Student: The target is a PDZ domain-containing protein from Deinococcus malanensis, possibly just one domain of it: MGSESAVALPRTLAWQLYREHGGTGFEVERRGARRGGGFMVQTVTSNTPAEKAGLRWGDEIVEVNGQSVLHLSDAAMRLLLRGKVCTKLTVGVKRNGLARVQRITASRVLIRTP

The starting binder is an antibody Fv: VH: QVQLLESGAELARPGASVKLSCKASGYTFTDYIMQWVRQRPGQGLEWIGAIYPKDGRTRYSQKFKGKATLTADTSSSTASMQLSSLASEDSAVYYCARFEDEKSYWGQGTSVTVSS VL: DIQMTQSPSSLSASLGGKVTITCKANQDVEELLAWYQHKPGKGPRLLIYYALLRASGISSRFSGSGSGRDYSFSISNLEPEDAATYYCLQGGNSQYTFGGGTKLEIK

Predicted structure:
Amino acid sequence: MGSESAVALPRTLAWQLYREHGGTGFEVERRGARRGGGFMVQTVTSNTPAEKAGLRWGDEIVEVNGQSVLHLSDAAMRLLLRGKVCTKLTVGVKRNGLARVQRITASRVLIRTP
Amino acid sequence: QVQLLESGAELARPGASVKLSCKASGYTFTDYIMQWVRQRPGQGLEWIGAIYPKDGRTRYSQKFKGKATLTADTSSSTASMQLSSLASEDSAVYYCARFEDEKSYWGQGTSVTVSS
Amino acid sequence: DIQMTQSPSSLSASLGGKVTITCKANQDVEELLAWYQHKPGKGPRLLIYYALLRASGISSRFSGSGSGRDYSFSISNLEPEDAATYYCLQGGNSQYTFGGGTKLEIK
């Protein structure tokens, strides 16, 4: 687990009550200052489902589970990337040098929260 | 498949207490927050509170603090809500529900009638 | 506490038409907002979450939009089965708050 997200998570019941959250091992930052851009992969942690599934630094996430995230809030995006352990996350990415959106699926693993 | 089966209708007098139950099946009971919602006749839905069955932690709507008490029995996969000091405005249908981001599962509702 | 004001409280519309329902919060809810359909004798059904995303199995006739404090929900190409009461639900600040509901009748 990284030390903490660069963007604070909202105070949902999930944040307040769950002790264990699932993730796939990457962090994102919205492309540009305004909504309408995708989320740029900033880190991919070694030996995680995200790395094994082929997600890379610099990928621009434009869809999650088949739905556009271009207008989703930063907070909602971070919540959407988390989930229950053993559930799947599918992201659609724009990758430099490729014409089509690439679909990458990874299973969520345990991530501890403070 | 996920199912939430609620206890049967309750008839109570003012000032009494009732305990409603919600038996969960089709998923790991301790992994998900269970929520409670009510609907008074002719009114909209009201969130009452939630419990995390793994460790018993709760959150309550301000309106229902002191009115509702949520518990969970992990051995029977059953969440319960005790309503105390019943008054006529507590007559309603009460739902247990598991709703999170993209998923929502609801019990069939339990009718509570408070009359003298 | 977060309060949700939902408008209108009721409306009537024709088959094949389109309706729009709004919810306004008294503070920013960061798009942590859902839309539910509720019919008598059944449990509520999730249609839209995070203001924009459709729940699994929900027709693209249902859509949501909005940000900050102001949110909208629309149903296009109305069908008889769309007659129901609709609620927004905000899920921030470790609590949930439903809007007052909108009863939709199909003529």

Where do they meet?

Tutor: VH covers the target's L13, L17 and Y18 and reaches K84. VL lies against the helix carrying A76, L79 and L80, and also meets R11, R35 and S73. Numbering is sequential along each chain, and binder residues carry VH or VL. All structures and effects on binding here are a model's predictions, not measurements. Each step modifies the parent sequence, the best design so far, and only improvements are kept.

Student: VH I33, in CDR-H1, rests against L13, L17 and Y18. Does the binder attach better after VH I33A?

Tutor: No, it is predicted to attach less well. Alanine keeps the backbone hydrogen bond to Y18 but loses the side-chain packing, probably leaving this hydrophobic patch underfilled.

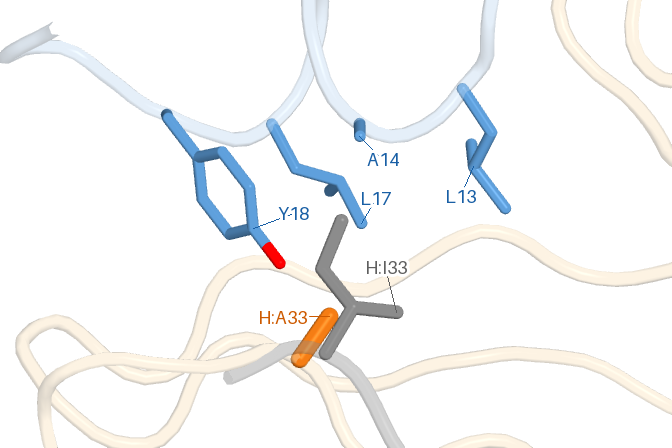
VH I33A beside L13, A14, L17 and Y18, with the old side chain gray, the new one orange and target residues blue. Only one of the repeated predictions is pictured each time, with dashes for its possible hydrogen bonds; the text goes by what most predictions agree on, which may be fewer bonds.

Student: Framework residue VL Y49 grazes Q67 and L80. Does VL Y49W make a better or a worse binder?

Tutor: A far worse one, by prediction. No reliable complex emerges, so there are no new contacts to inspect. The larger ring may crowd the neighboring CDR-L2.

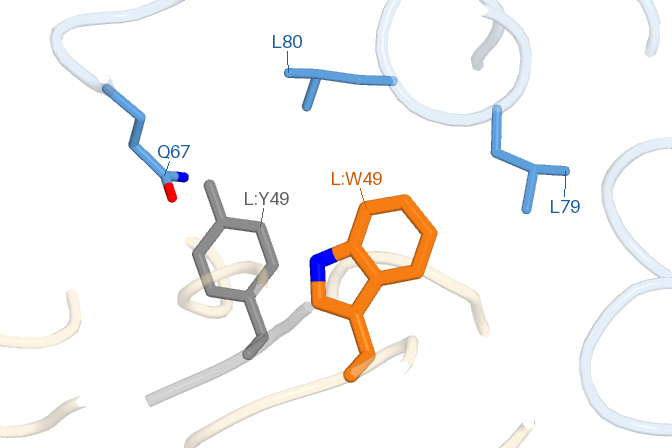
VL Y49W near the target's Q67, L79 and L80.

Student: VL G92, in CDR-L3, just brushes R11. How would you classify the effect of VL G92Q on binding?

Tutor: Sharply decreased in the model, which cannot place the binder with confidence. This loop, as it stands, may depend on glycine's small size or flexibility.

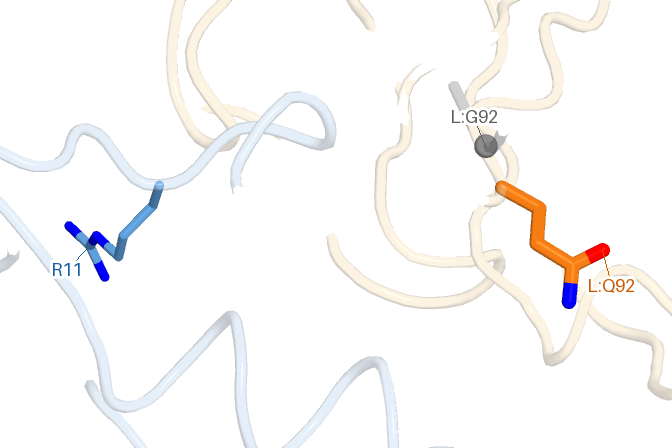
VL G92Q near the target's R11.

Student: VH E100, in CDR-H3, lies against Y18 and hydrogen-bonds to it. Would you expect VH E100R to help engagement?

Tutor: No, it should hinder it severely, and no dependable pose is found. Arginine replaces a hydrogen-bond acceptor with a longer, positive side chain, probably unwelcome on this arginine-rich target.

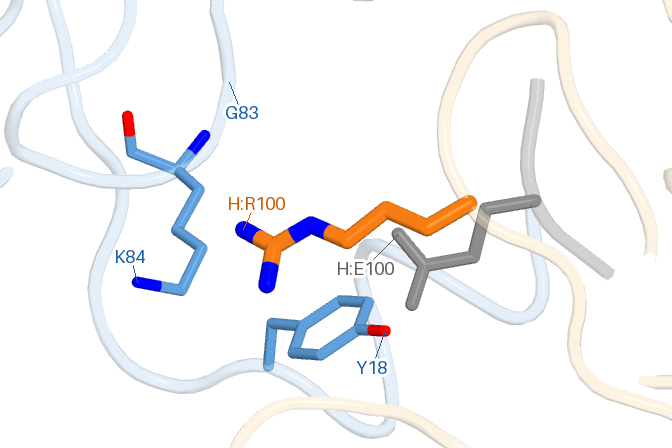
VH E100R with the target's Y18, G83 and K84.

Student: VL G91, in CDR-L3, makes only glancing contact with T12. Is VL G91D neutral?

Tutor: No, it is predicted to be beneficial, and it enters the parent sequence. Aspartate nestles against R11 and T12 and hydrogen-bonds to their backbone, plausibly anchoring that loop. The pose shifts too: VH I33 trades L13 for A14, and VL E31 loses a hydrogen bond to S73.

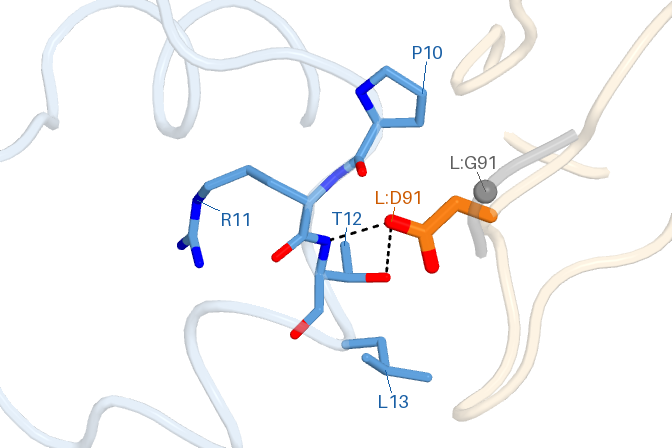
VL G91D beside the target's P10, R11, T12 and L13.

Student: VL G92 now has no consistent target contact. Is VL G92Y an upgrade?

Tutor: No, a predicted downgrade. Tyrosine only skims T12, although VL S94 gains a backbone hydrogen bond there. The contacts don't explain the loss; strain in this version of the loop is possible.

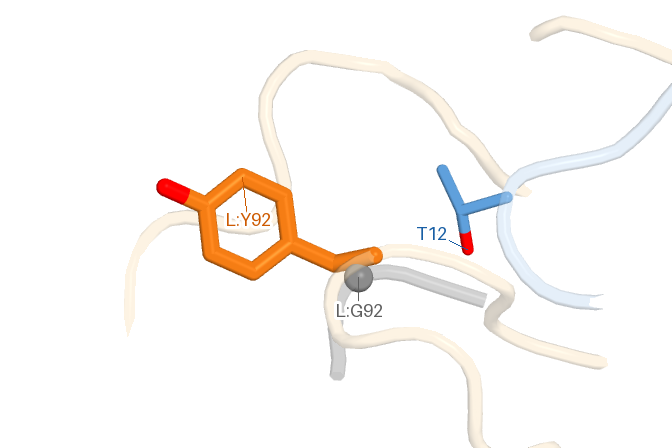
VL G92Y near the target's T12.

Student: VL Y96, in CDR-L3, leans on L13. Does VL Y96L improve attachment?

Tutor: No, modelled attachment is weaker. Leucine still meets L13, but the pose moves, and VH I33 loses its contact with A14 and its backbone bond to Y18. New salt bridges to K84 and R11 don't compensate. The ring probably helps seat the binder.

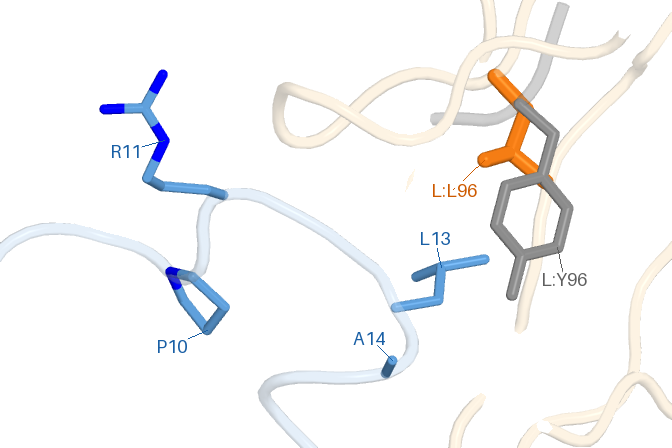
VL Y96L with the target's P10, R11, L13 and A14.

Student: VL E31, in CDR-L1, forms a salt bridge with R35 and touches S73. Is the binder better or worse with VL E31D?

Tutor: Better, the prediction says, so the parent sequence takes it. Aspartate makes the same contacts, which leaves the gain unexplained. Perhaps a shorter side chain holds the bridge with less freedom to lose.

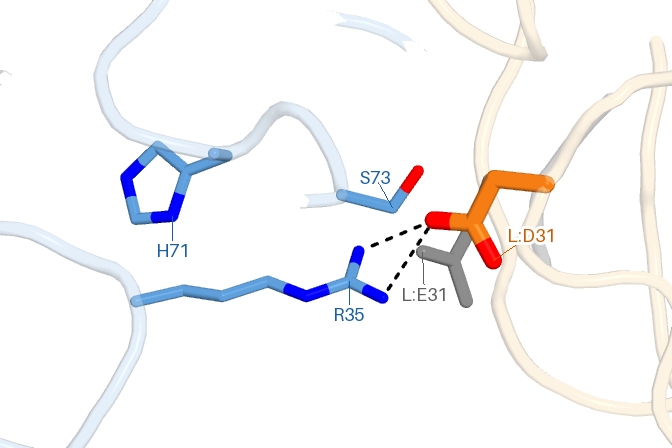
VL E31D with the target's R35, H71 and S73.

Student: VH E102, in CDR-H3, touches V7. Does VH E102S increase or decrease binding?

Tutor: Computed binding is essentially unchanged. Serine makes no lasting target contact, while VH A50 picks up L13. The V7 contact seems dispensable.

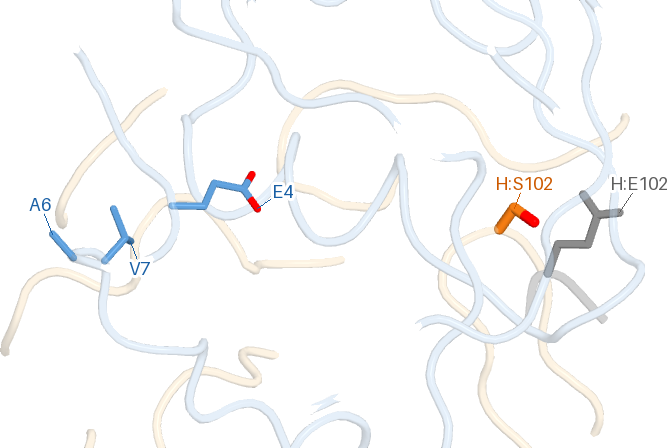
VH E102S near the target's E4, A6 and V7.

Student: VL D31 pairs with R35, and VL L53 lies against Q67, L72 and L80. VL L89 grazes R11, and VL Y96 meets R11 and L13. Should VL D31Y + L53K + L89I + Y96H help engagement?

Tutor: No, it should hinder it badly; no trustworthy complex is predicted. Removing the acid opposite R35 and putting lysine among leucines are both suspect, but neither is tested alone here.

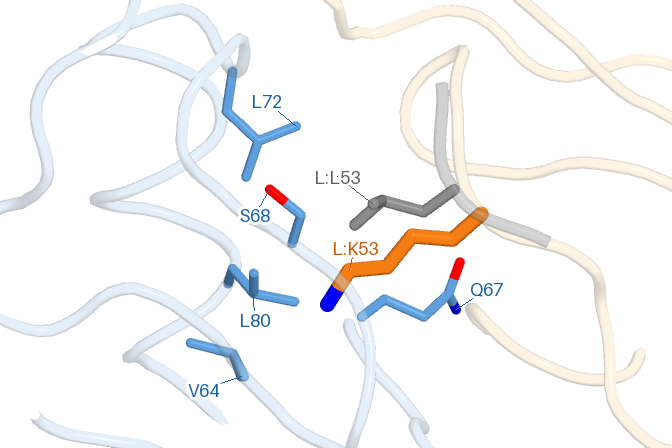
VL L53K, with the variant laid onto the earlier pose, near Q67, S68, L72 and L80.

Student: VH D101 brushes A8 and L9, and VL V29 has no regular contact. VL G92 grazes T12, and VL N93 grazes L13 and Q16. Is VH D101Q + VL V29I + VL G92Y + VL N93G neutral?

Tutor: No, the set is beneficial in the model and joins the parent sequence. VH Q101 hydrogen-bonds to the backbone of L79 and R82 and rests on L80. VL G93 makes a backbone-to-backbone bond with L13, and VH R59 regains a bond to Q16. VL I29 and VL Y92 have no stable contacts.

The new hydrogen bonds may explain the gain, but no single substitution can claim it. VL G92Y hurts alone, so either the others outweigh it or the adjacent glycine accommodates it.

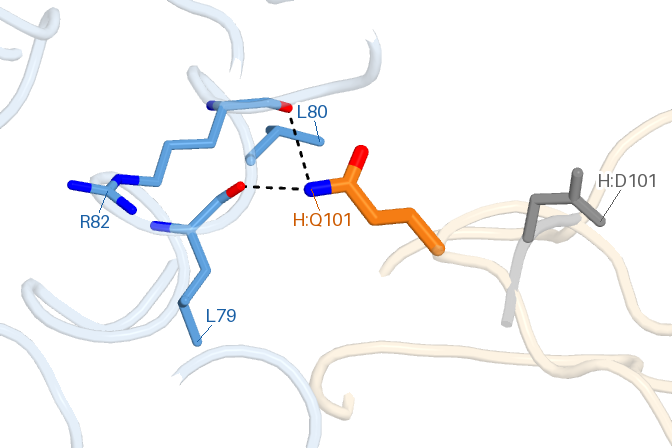
VH D101Q, with the old binder laid onto the new pose, beside L79, L80 and R82.

Student: VL Y50, in CDR-L2, covers A76, L79 and L80. Is VL Y50I an upgrade?

Tutor: No, a large predicted downgrade. Isoleucine reaches A76 and L80 but misses L79, and VL L53 lets go of L72. This helix face apparently needs the ring's breadth as well as its hydrophobicity.

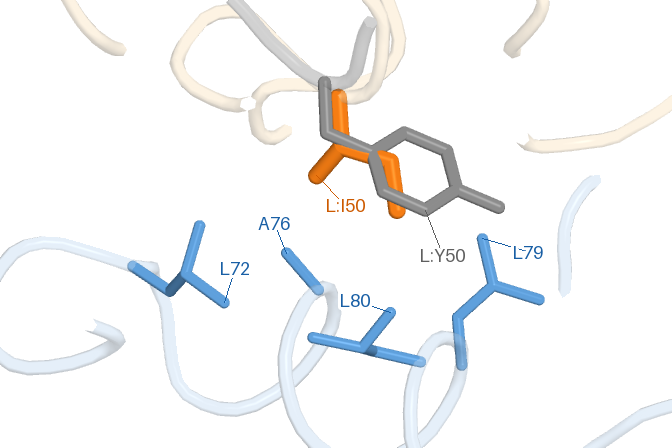
VL Y50I against the target's L72, A76, L79 and L80.

Student: VH D31 has a backbone bond to K84. VH I33 and VH Y52 share L17 and Y18, and VL L53 meets Q67, L72 and L80. Does the binder attach better after VH D31N + VH I33L + VH Y52R + VL L53Y?

Tutor: No, predicted attachment is far poorer. VH N31 keeps its bond, but VH L33 loses the backbone bond to Y18. VH R52 bonds to the L17 backbone and leaves Y18, while VL Y53 bonds to the S68 backbone and leaves L80. VH R57 also loses its bonds to Q16 and L17. A weaker grip around L17 and Y18 may matter, though blame can't be divided.

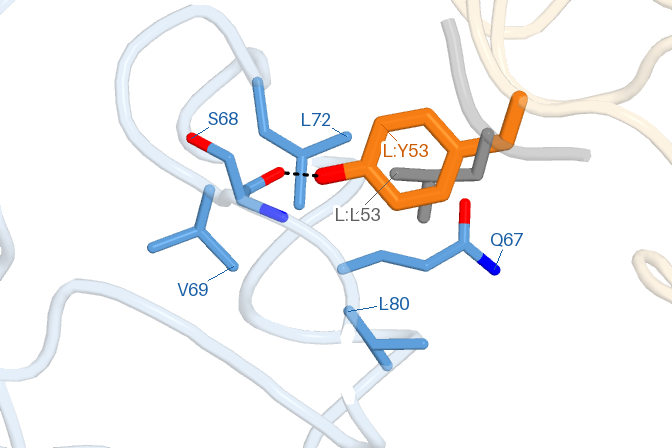
VL L53Y with the target's Q67, S68, L72 and L80.

Student: VH D55, in CDR-H2, forms a salt bridge with R19. Does VH D55E give a better or a worse binder?

Tutor: Neither; it stays comparable in the prediction. Glutamate hardly reaches R19, and VH R57 loses its bond to Q16, so that bridge probably contributes little.

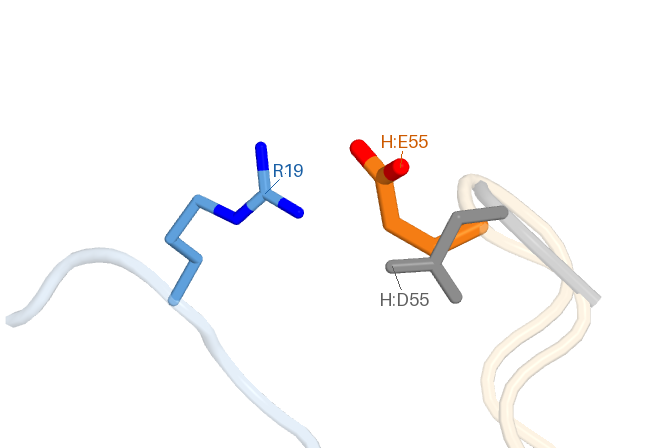
VH D55E near the target's R19.

Student: VH D31, in CDR-H1, hydrogen-bonds to K84 through its backbone. How would you classify VH D31F?

Tutor: Predicted binding is about unchanged. Phenylalanine keeps the bond, presumably because it needs only the main chain.

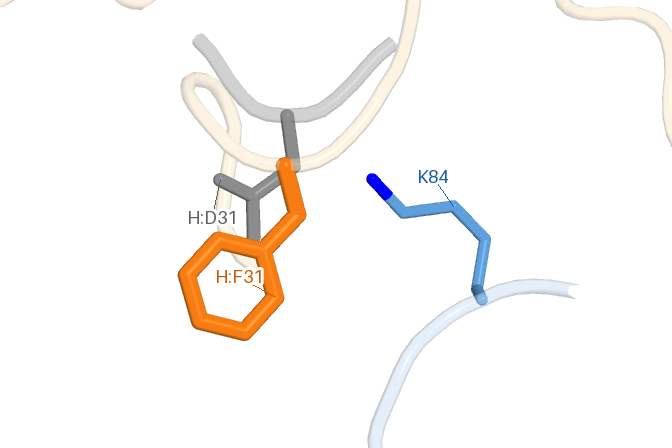
VH D31F beside the target's K84.

Student: VH R57 bonds to the backbone of Q16 and L17, close to the like-charged R19. VL E30 meets S73 and A75, VL Y49 skims Q67 and L80, and VL S94 skims R11, L13 and Q16. Would VH R57V + VL E30V + VL Y49R + VL S94A help engagement?

Tutor: No, it is expected to hinder it greatly, leaving no credible pose. Valine removes the repulsion with R19 but cannot supply arginine's hydrogen bonds. Any of the other substitutions could also be responsible.

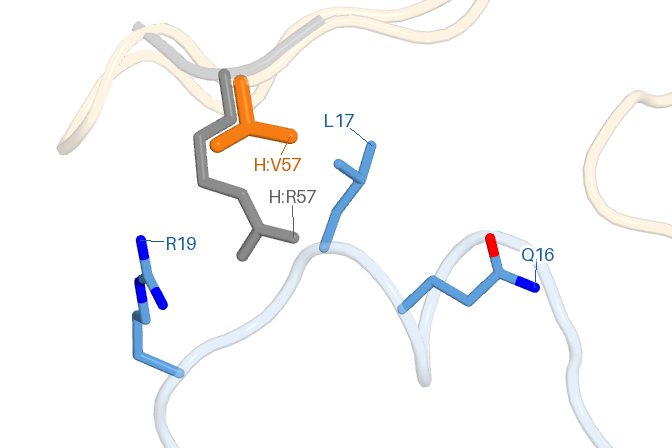
VH R57V, with the variant laid onto the earlier pose, near Q16, L17 and R19.

Student: VH Y32, in CDR-H1, lies along K84. Is VH Y32F neutral?

Tutor: Yes, neutral as modelled. The ring still meets K84, so the hydroxyl looks unnecessary. The bridge from VH D55 to R19 disappears, again at no evident cost.

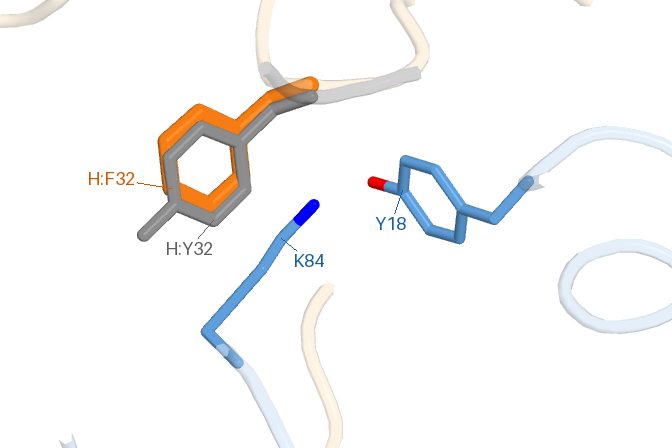
VH Y32F with the target's Y18 and K84.

Student: VL D31 pairs with R35 and touches S73. Is VL D31N an upgrade?

Tutor: No, a steep downgrade in predicted binding. Asparagine keeps S73 but loses the salt bridge, and VH contacts with K84 and L17 slip. Since the shapes are so alike, the negative charge is probably what counts.

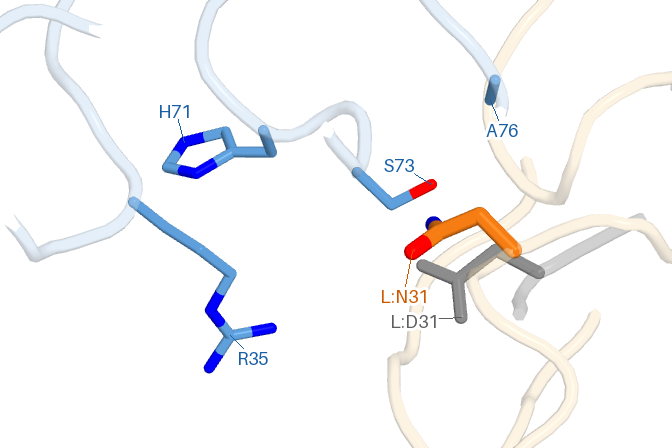
VL D31N with the target's R35, H71, S73 and A76.

Student: Which design comes out best?

Tutor: The one carrying VH D101Q + VL V29I + VL E31D + VL G91D + VL G92Y + VL N93G. It has a confidently modelled interface and is predicted to bind far better than the start: VH: QVQLLESGAELARPGASVKLSCKASGYTFTDYIMQWVRQRPGQGLEWIGAIYPKDGRTRYSQKFKGKATLTADTSSSTASMQLSSLASEDSAVYYCARFEQEKSYWGQGTSVTVSS VL: DIQMTQSPSSLSASLGGKVTITCKANQDIEDLLAWYQHKPGKGPRLLIYYALLRASGISSRFSGSGSGRDYSFSISNLEPEDAATYYCLQDYGSQYTFGGGTKLEIK

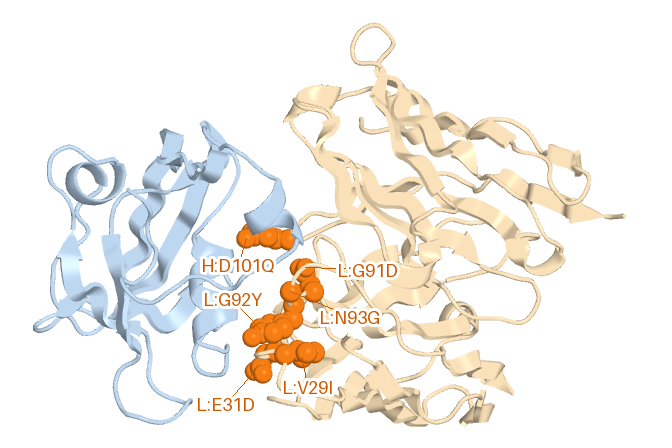
The final complex, target pale blue and binder pale orange, with side chains that differ from the start as orange spheres.

Student: So what does this target want from a binder?

Tutor: The predictions favor good coverage of two hydrophobic patches. Around L13, L17 and Y18, that means a sizeable aliphatic side chain at VH 33 and tyrosine at VL 96. Over A76, L79 and L80, it means a broad ring at VL 50. R35 calls for an acid at VL 31, preferably aspartate.

Hydrogen bonds to the target's backbone also seem useful. VL D91 helps when introduced, although its contacts are no longer evident in the final interface, and VH Q101 and VL G93 are supported only as part of a group. VH 31, 32, 55 and 102 tolerate the substitutions tried.

The predictions argue against shrinking the side chains over those patches, neutralizing VL 31, placing arginine at VH 100 or tryptophan at VL 49, and enlarging VL 92 on its own.